User: My target is sirohydrochlorin cobaltochelatase from Pseudomonadota, and my binder is a nanobody.

Target sequence: MSGVDGLRSLLILAHGSRREASNDEVRGLATAVAARMDGRYDRVGCAFLELAEPDIAAAIEREIEVGCDEIVCLPYFLSAGRHVAEDIPAIIEAARERHPGVRVSLERYLGAQNRLAALIADVVP

Starting nanobody: QLQLVESGGGLVQAGGSMRLSCAASRNVDGYIMGWHRQAPGKQRELVAKIIGGSTTYADSVKGRFTISRDNTKNTVYLQMNSLKVEDTAVYYCAAMDRGGLQDYWGQGTQVTVSS

Structure prediction before any mutation:
């Protein structure tokens, strides 16, 4: 822990797809979210569990390399399967063990957020 | 692609001043521009960053270092005053994408502060 104001990063964690257009939608979302953060995060990026780069571990390492001392991870999943319940938490814990001086946190997946029901109600006719 | 080239490092006595420059091969508007340093045996640390008109500094350099940019020259500067032996490190310029899509690093320039 330094007395320095490091960078604060948000990583949107997606499954990844063989269909590159799907991965590009996630990358576009990260860009759009970055524009809405009003200084709350210095960086907003994405990472993929499978089939696309960067993978989650590599993304975390890159954020640390650029000087992030806080990395918030949000699983971009609508429901909790093995990836959300087991795989992603294990990757996060391994990153914490490698980098005890950096705060790596895991938010509840997107589908579990209280605001999802309101969002659905807002976007349907 | 984007290339970053640092210059201005060298040997300086404690208490002295030095200015580092980071020339970019093209426009860097929209990036977080930063100076990082790595002392022997230590992890690289962010020293200063600038995005738009906003600057932020590591506590160890606040009041002594100033980051600035000249967008007409695609250049970022680090003015270092009241240098201490503890400031001895290789200093790296970085252009850090806000979306985390691609980051660029210079090769580094050595700063050595002698007592």

What is the site like?

Reply: It centres on the target's Arg43–Gly45 strand, with Asp42 just before it, Leu7 and Leu11 nearby, and helices bearing Thr31, Arg62 and Val66. All structures here, and every gain, loss or tie, are computational estimates rather than measurements. Numbering is sequential along each chain, not an antibody scheme.

User: The start is our working design. True or false: R98Y would favor binding.

Reply: False; it is predicted to disfavor binding. The binder's Arg98, in CDR3, forms a backbone-to-backbone hydrogen bond with target Val44. Tyrosine could make that bond too, yet the mutant has no reliable pose, suggesting the side chain matters.

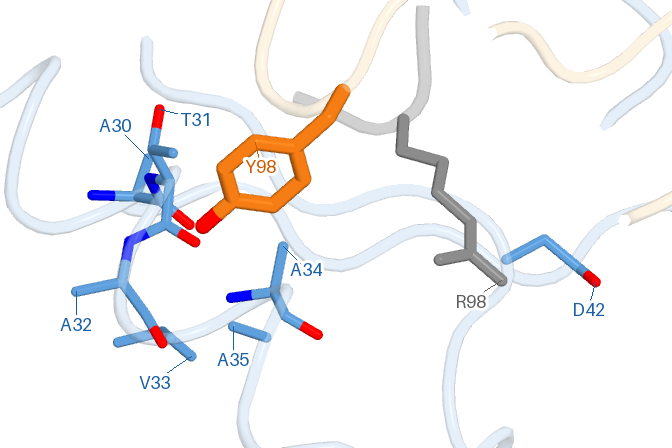
R98Y overlaid on the earlier pose, with the old side chain gray, the new one orange and target residues, including Thr31 and Asp42, blue. In every panel, a dashed line is a polar contact in that particular model; the text goes by what most predictions agree on, which may be fewer bonds.

User: Is G99D/G100E an improvement?

Reply: No, it's predicted to be on par. CDR3 loses Gly100's backbone hydrogen bond to target Arg62, and both acids only graze the target. New packing of binder Leu101 against target Arg43 and Gly45 may compensate.

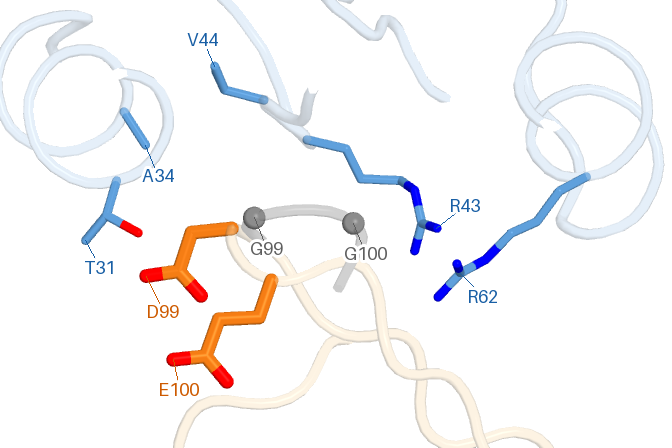
G99D/G100E with target Thr31, Val44 and Arg62.

User: Would D103A leave the nanobody binding any differently?

Reply: Yes, more weakly, by prediction. Asp103 in CDR3 forms salt bridges with target Arg43 and Arg62 and rests against Val66. Alanine cannot pair with those charges, which probably explains why the mutant's placement becomes uncertain.

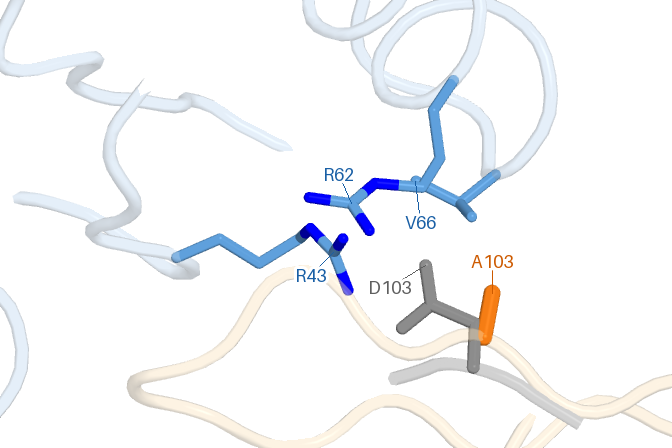
D103A overlaid on the earlier pose, with target Arg43, Arg62 and Val66.

User: True or false: Q102W would favor binding.

Reply: False; predicted binding weakens. Gln102 in CDR3 only brushes target Arg62, so its contacts don't explain why the tryptophan mutant lacks a dependable pose.

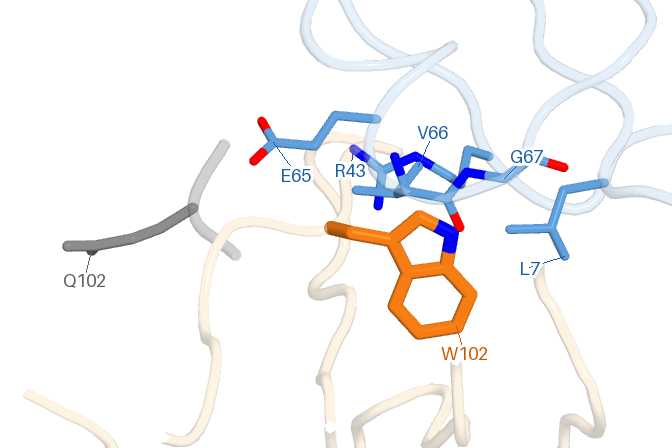
Q102W overlaid on the earlier pose, with target Arg43, Glu65 and Val66.

User: Does I32L/R98G improve on the working design?

Reply: No, it's a predicted step backward. Ile32 in CDR1 normally lies against target Asp42, and glycine may loosen the CDR3 backbone that pairs with target Val44. No clear pose emerges, and either mutation could be responsible.

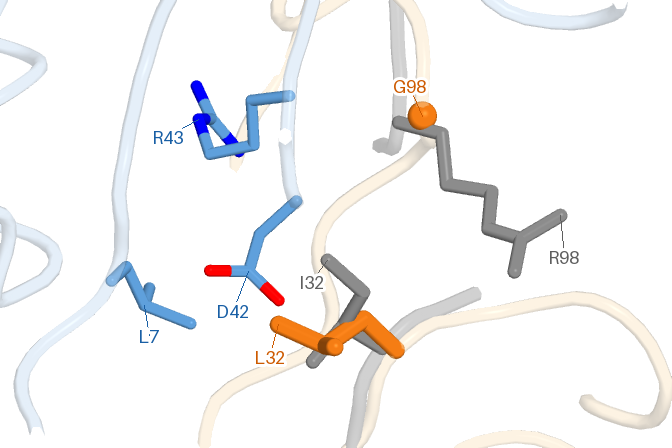
I32L/R98G overlaid on the earlier pose, with target Leu7, Asp42 and Arg43.

User: Would I32Y/G99N change binding?

Reply: Yes, it is expected to weaken it. Both side chains grow, one beside target Asp42 and the other where glycine skims target Val44 and Gly45. Crowding is possible, but the pose is too uncertain to tell.

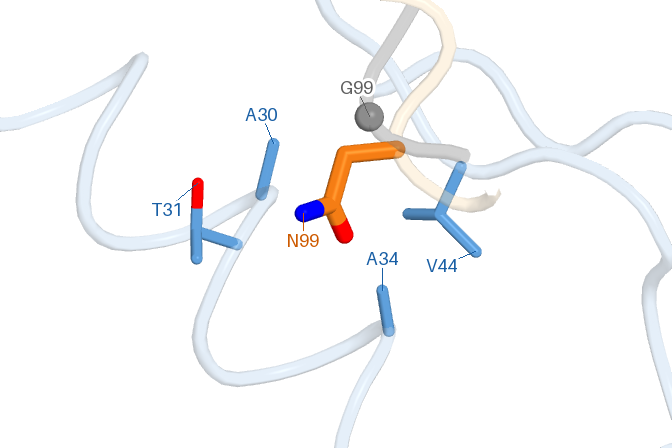
G99N with target Thr31, Ala34 and Val44.

User: True or false: M96K/R98W would favor binding.

Reply: False; it is predicted to disfavor binding, with no settled pose. Met96 in CDR3 sits against target Leu7 and Val66, a nonpolar patch likely to suit lysine poorly. Losing binder Arg98 may also contribute.

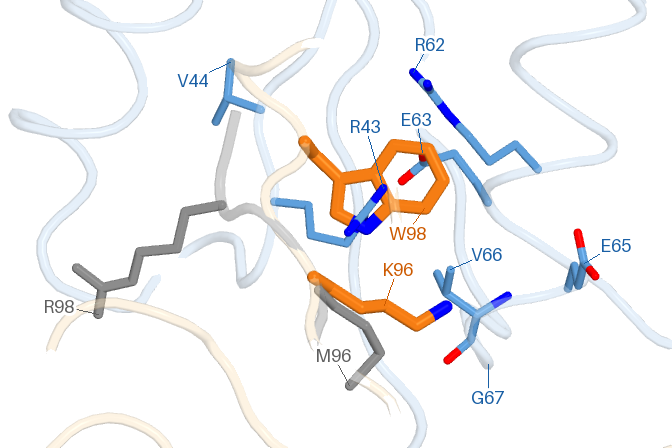
M96K/R98W overlaid on the earlier pose, with target Val44 and Val66.

User: Is I32P/R98K an improvement?

Reply: No, it's computed to be worse, and cannot be placed reliably. Proline may distort CDR1 beside target Asp42, while lysine keeps arginine's charge but offers fewer hydrogen bond donors. Their effects aren't separated.

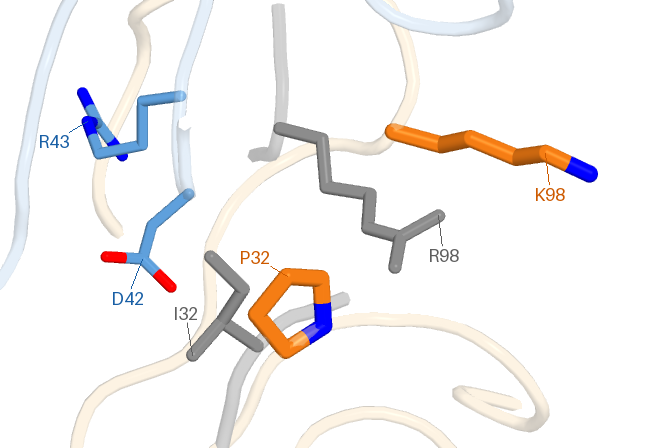
I32P/R98K overlaid on the earlier pose, with target Asp42 and Arg43.

User: Would the M96L/G99T mutant bind any differently?

Reply: Yes, more strongly in the predictions, so it becomes the working design. Leu96 keeps target Val66 but leaves Leu7, while Thr99 reaches target Thr31. Binder Thr56 now meets target Asp5, binder Lys62 forms a salt bridge with that acid, and binder Arg98 leans on target Asp42, though binder Asp103 leaves target Val66. Neither mutation can take sole credit.

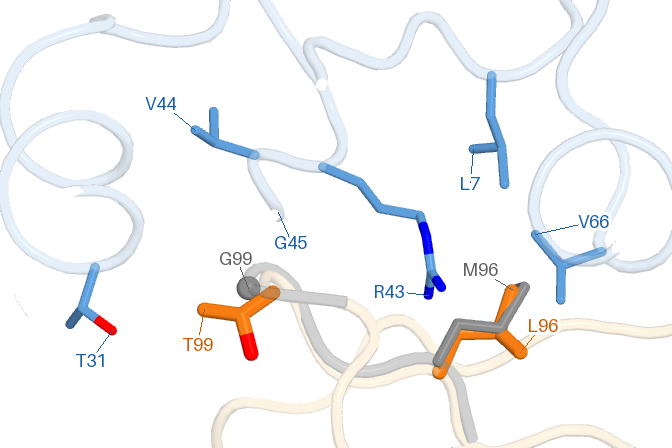
M96L/G99T with target Leu7, Thr31 and Val66.

User: True or false: relative to this new working design, T99I/L101E would favor binding.

Reply: False; predicted binding is about the same. Ile99 touches target Thr31 more lightly than threonine does, and Glu101 gives up leucine's faint contact with target Arg27. Binder Arg98 also eases off target Asp42. Neither mutation is kept.

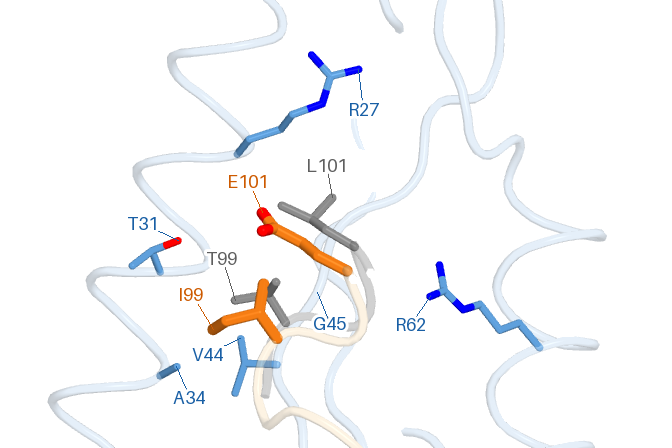
T99I/L101E with target Arg27 and Thr31.

User: Is D97E an improvement?

Reply: No, it's modelled as on par, so Asp97 stays. Either acid bonds to target Arg43 through the CDR3 backbone, which may explain the tolerance. Binder Lys62's bridge to target Asp5 and binder Arg98's packing against target Asp42 disappear without evident cost.

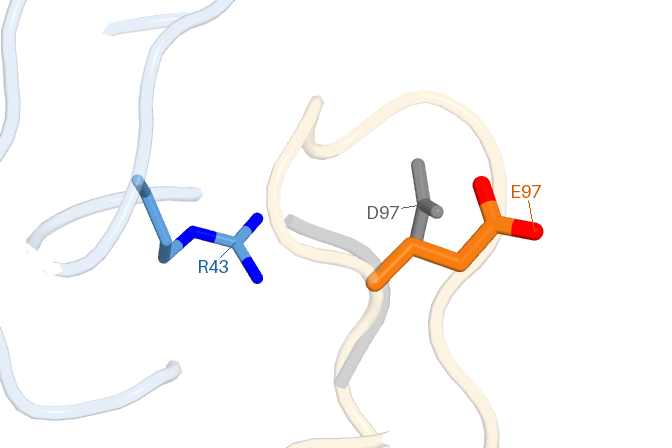
D97E with target Arg43.

User: Would T99R/D103A alter binding?

Reply: Yes, predicted binding is far weaker, with no trustworthy pose. Alanine again removes the salt bridge to target Arg43, while arginine puts a long, charged chain where threonine meets target Thr31. D103A hurts alone, but arginine's share is unknown.

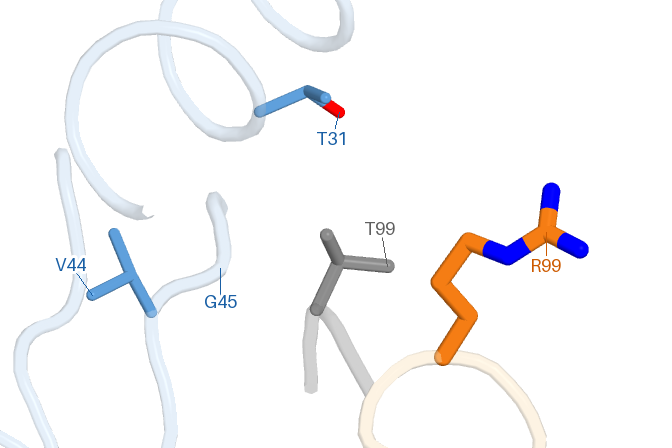
T99R with target Thr31, Val44 and Gly45.

User: True or false: I32G/L96W would favor binding.

Reply: False; it is predicted to disfavor binding strongly. Glycine removes the side chain resting on target Asp42, and tryptophan may be too bulky for leucine's place against target Val66. Without a convincing pose, both explanations are tentative.

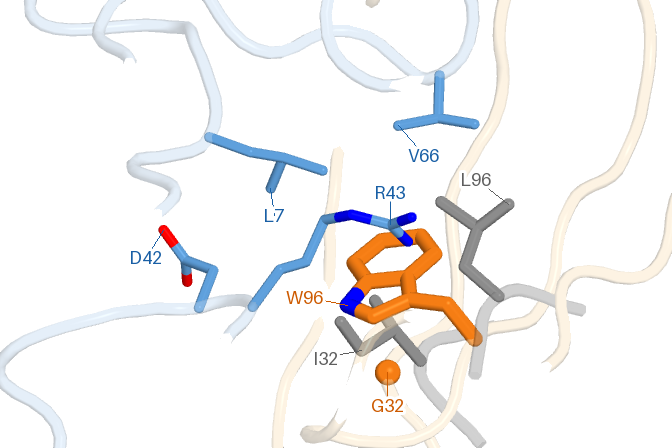
I32G/L96W with target Leu7, Asp42 and Val66.

User: Is G100M an improvement over the working design?

Reply: Yes, a predicted improvement, and it is carried forward. Gly100 offers just a backbone hydrogen bond to target Arg62, whereas Met100 nestles among target Leu11, Arg43, Val44, Gly45 and Glu63. Its flexible, nonpolar chain probably fills space that glycine leaves empty, outweighing binder Arg98's lost packing against target Asp42.

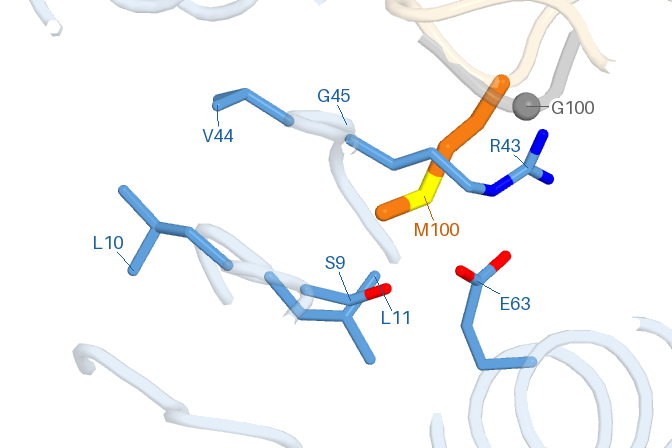
G100M with target Leu11, Arg43, Gly45 and Glu63.

User: Would K49W/D97Y leave it binding any differently?

Reply: Yes, more weakly, as modelled. Lys49 in CDR2 makes a salt bridge with target Asp42 and a hydrogen bond to the backbone of target Gly6. Tryptophan loses both, though it lies against target Asp5, Gly6 and Leu7, and binder Leu46 gains target Gly67. Tyr97 keeps the backbone bond to target Arg43, so losing the lysine seems the likelier cause.

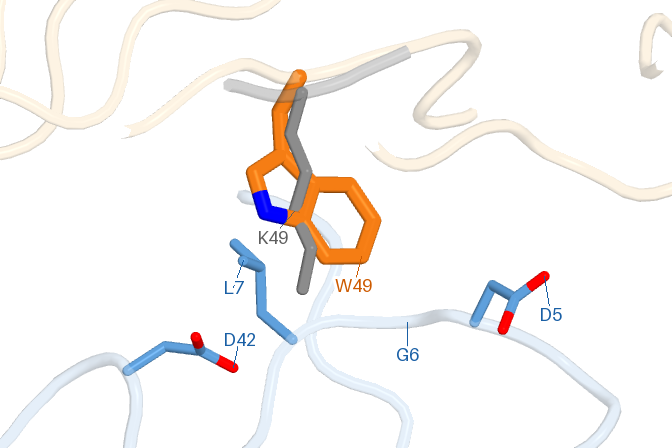
K49W with target Asp5, Gly6, Leu7 and Asp42.

User: True or false: Y57W/R98E would favor binding.

Reply: False; weaker binding is expected. Either ring at CDR2 position 57 merely grazes target Asp5. In this working design, Arg98 also hydrogen bonds to the backbone of target Tyr41 and Asp42. Glutamate keeps only the backbone pairing with target Val44 and brings negative charge near target Asp42, making it the more plausible cause.

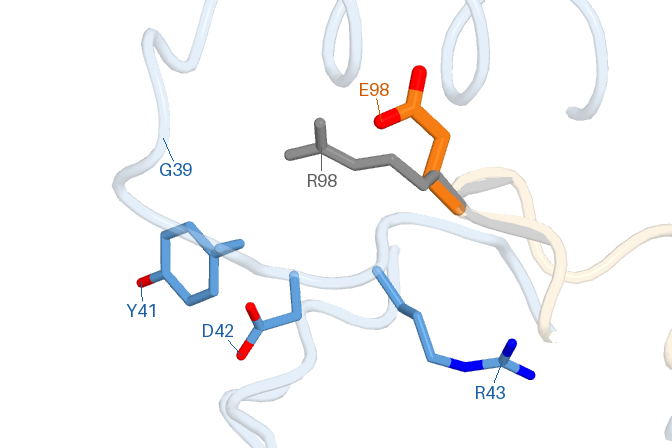
R98E with target Tyr41, Asp42 and Arg43.

User: Is T56G/T99I an improvement?

Reply: Yes, by prediction, and it becomes the working design. Gly56 in CDR2 retains little of threonine's contact with target Asp5, Ile99 maintains the packing against target Thr31, and framework Leu46 gains target Leu7. These contacts don't clearly explain the gain, and neither mutation is tried alone.

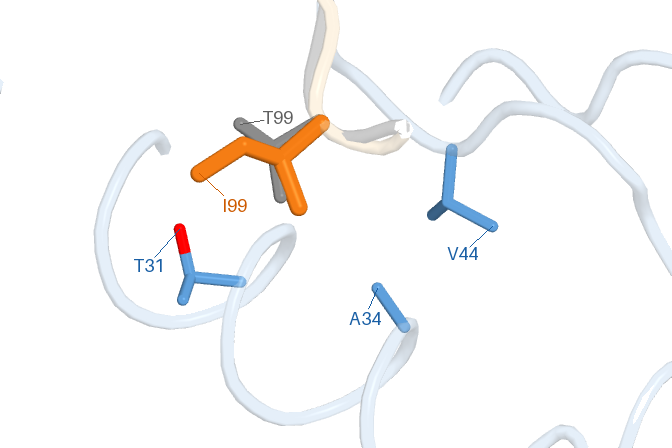
T99I with target Thr31, Ala34 and Val44.

User: Would M100G make any difference now?

Reply: Yes, computed binding is far weaker, so Met100 stays. The backbone bond to target Arg62 survives, but this position's packing against target Leu11, Glu63 and the Arg43–Gly45 strand vanishes. That points to the methionine side chain as a major anchor.

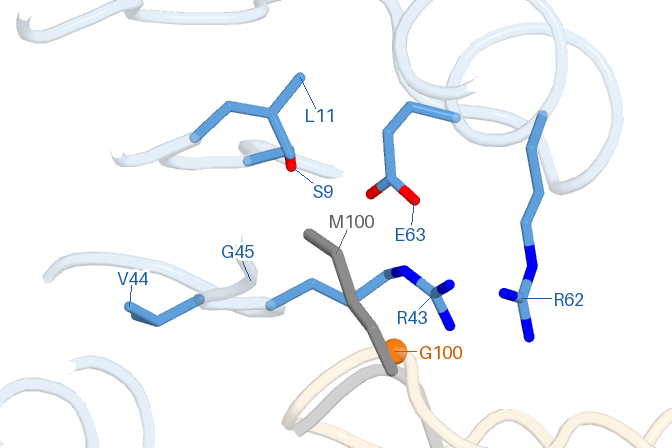
M100G with target Leu11, Arg43, Arg62 and Glu63.

User: True or false: T55K/G56H would favor binding.

Reply: False; a large loss is predicted. CDR2 position 55 has no lasting target contact before or after, and His56 loses glycine's light touch on target Asp5. Binder Asp59 now sits close to that acid, so repulsion may contribute.

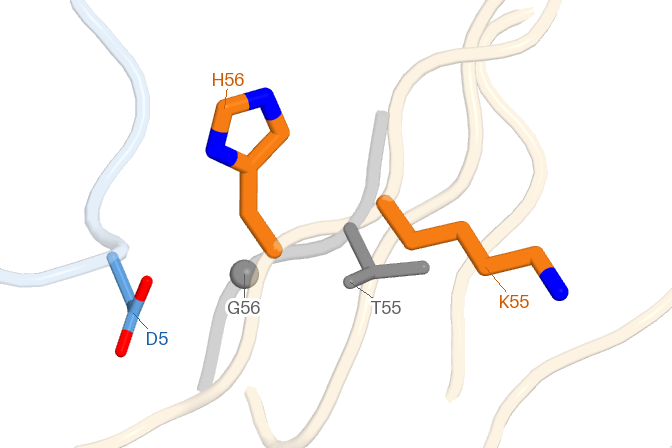
T55K/G56H with target Asp5.

User: Which design comes out best overall?

Reply: The one carrying T56G/M96L/G99I/G100M relative to the start. It is predicted to bind far better, with a confidently modelled interface.

Final sequence: QLQLVESGGGLVQAGGSMRLSCAASRNVDGYIMGWHRQAPGKQRELVAKIIGGSTGYADSVKGRFTISRDNTKNTVYLQMNSLKVEDTAVYYCAALDRIMLQDYWGQGTQVTVSS

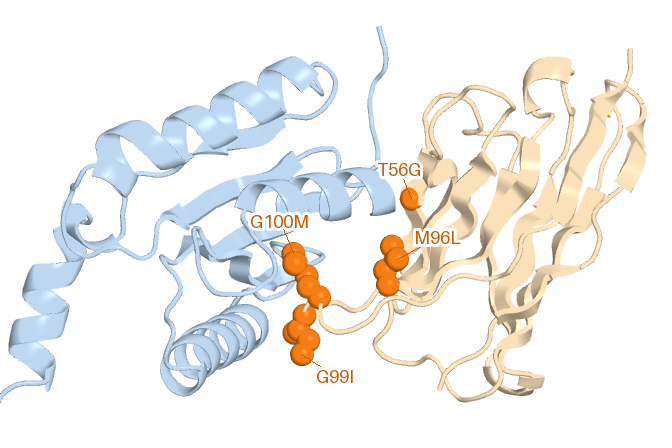
The final complex, with the target pale blue, the binder pale orange and side chains that differ from the start as orange spheres.

User: What does this target want from a binder?

Reply: The predictions favor a CDR3 whose backbone at 97 and 98 bonds to target Arg43 and Val44, with methionine at 100 filling the space beside target Leu11. They favor complementary polar groups: binder Asp103 for target Arg43, binder Lys49 for target Asp42, and binder Arg98 for the target backbone at Tyr41 and Asp42.

Around these, the best design uses medium-sized nonpolar side chains: Ile32 against target Leu7, Asp42 and Arg43, Leu96 against target Val66, and Ile99 against target Thr31, where threonine also fits. Framework His36 and Trp105 contact target Val66, and framework Leu46 meets target Leu7, though none of the three is varied.

The predictions argue against stripping the side chain from binder position 100 or 103, replacing Arg98, or putting tryptophan at 102. On evidence from paired mutations only, they also discourage replacing Ile32 or Lys49, placing lysine or tryptophan at 96, and CDR2 changes that bring an acid close to target Asp5.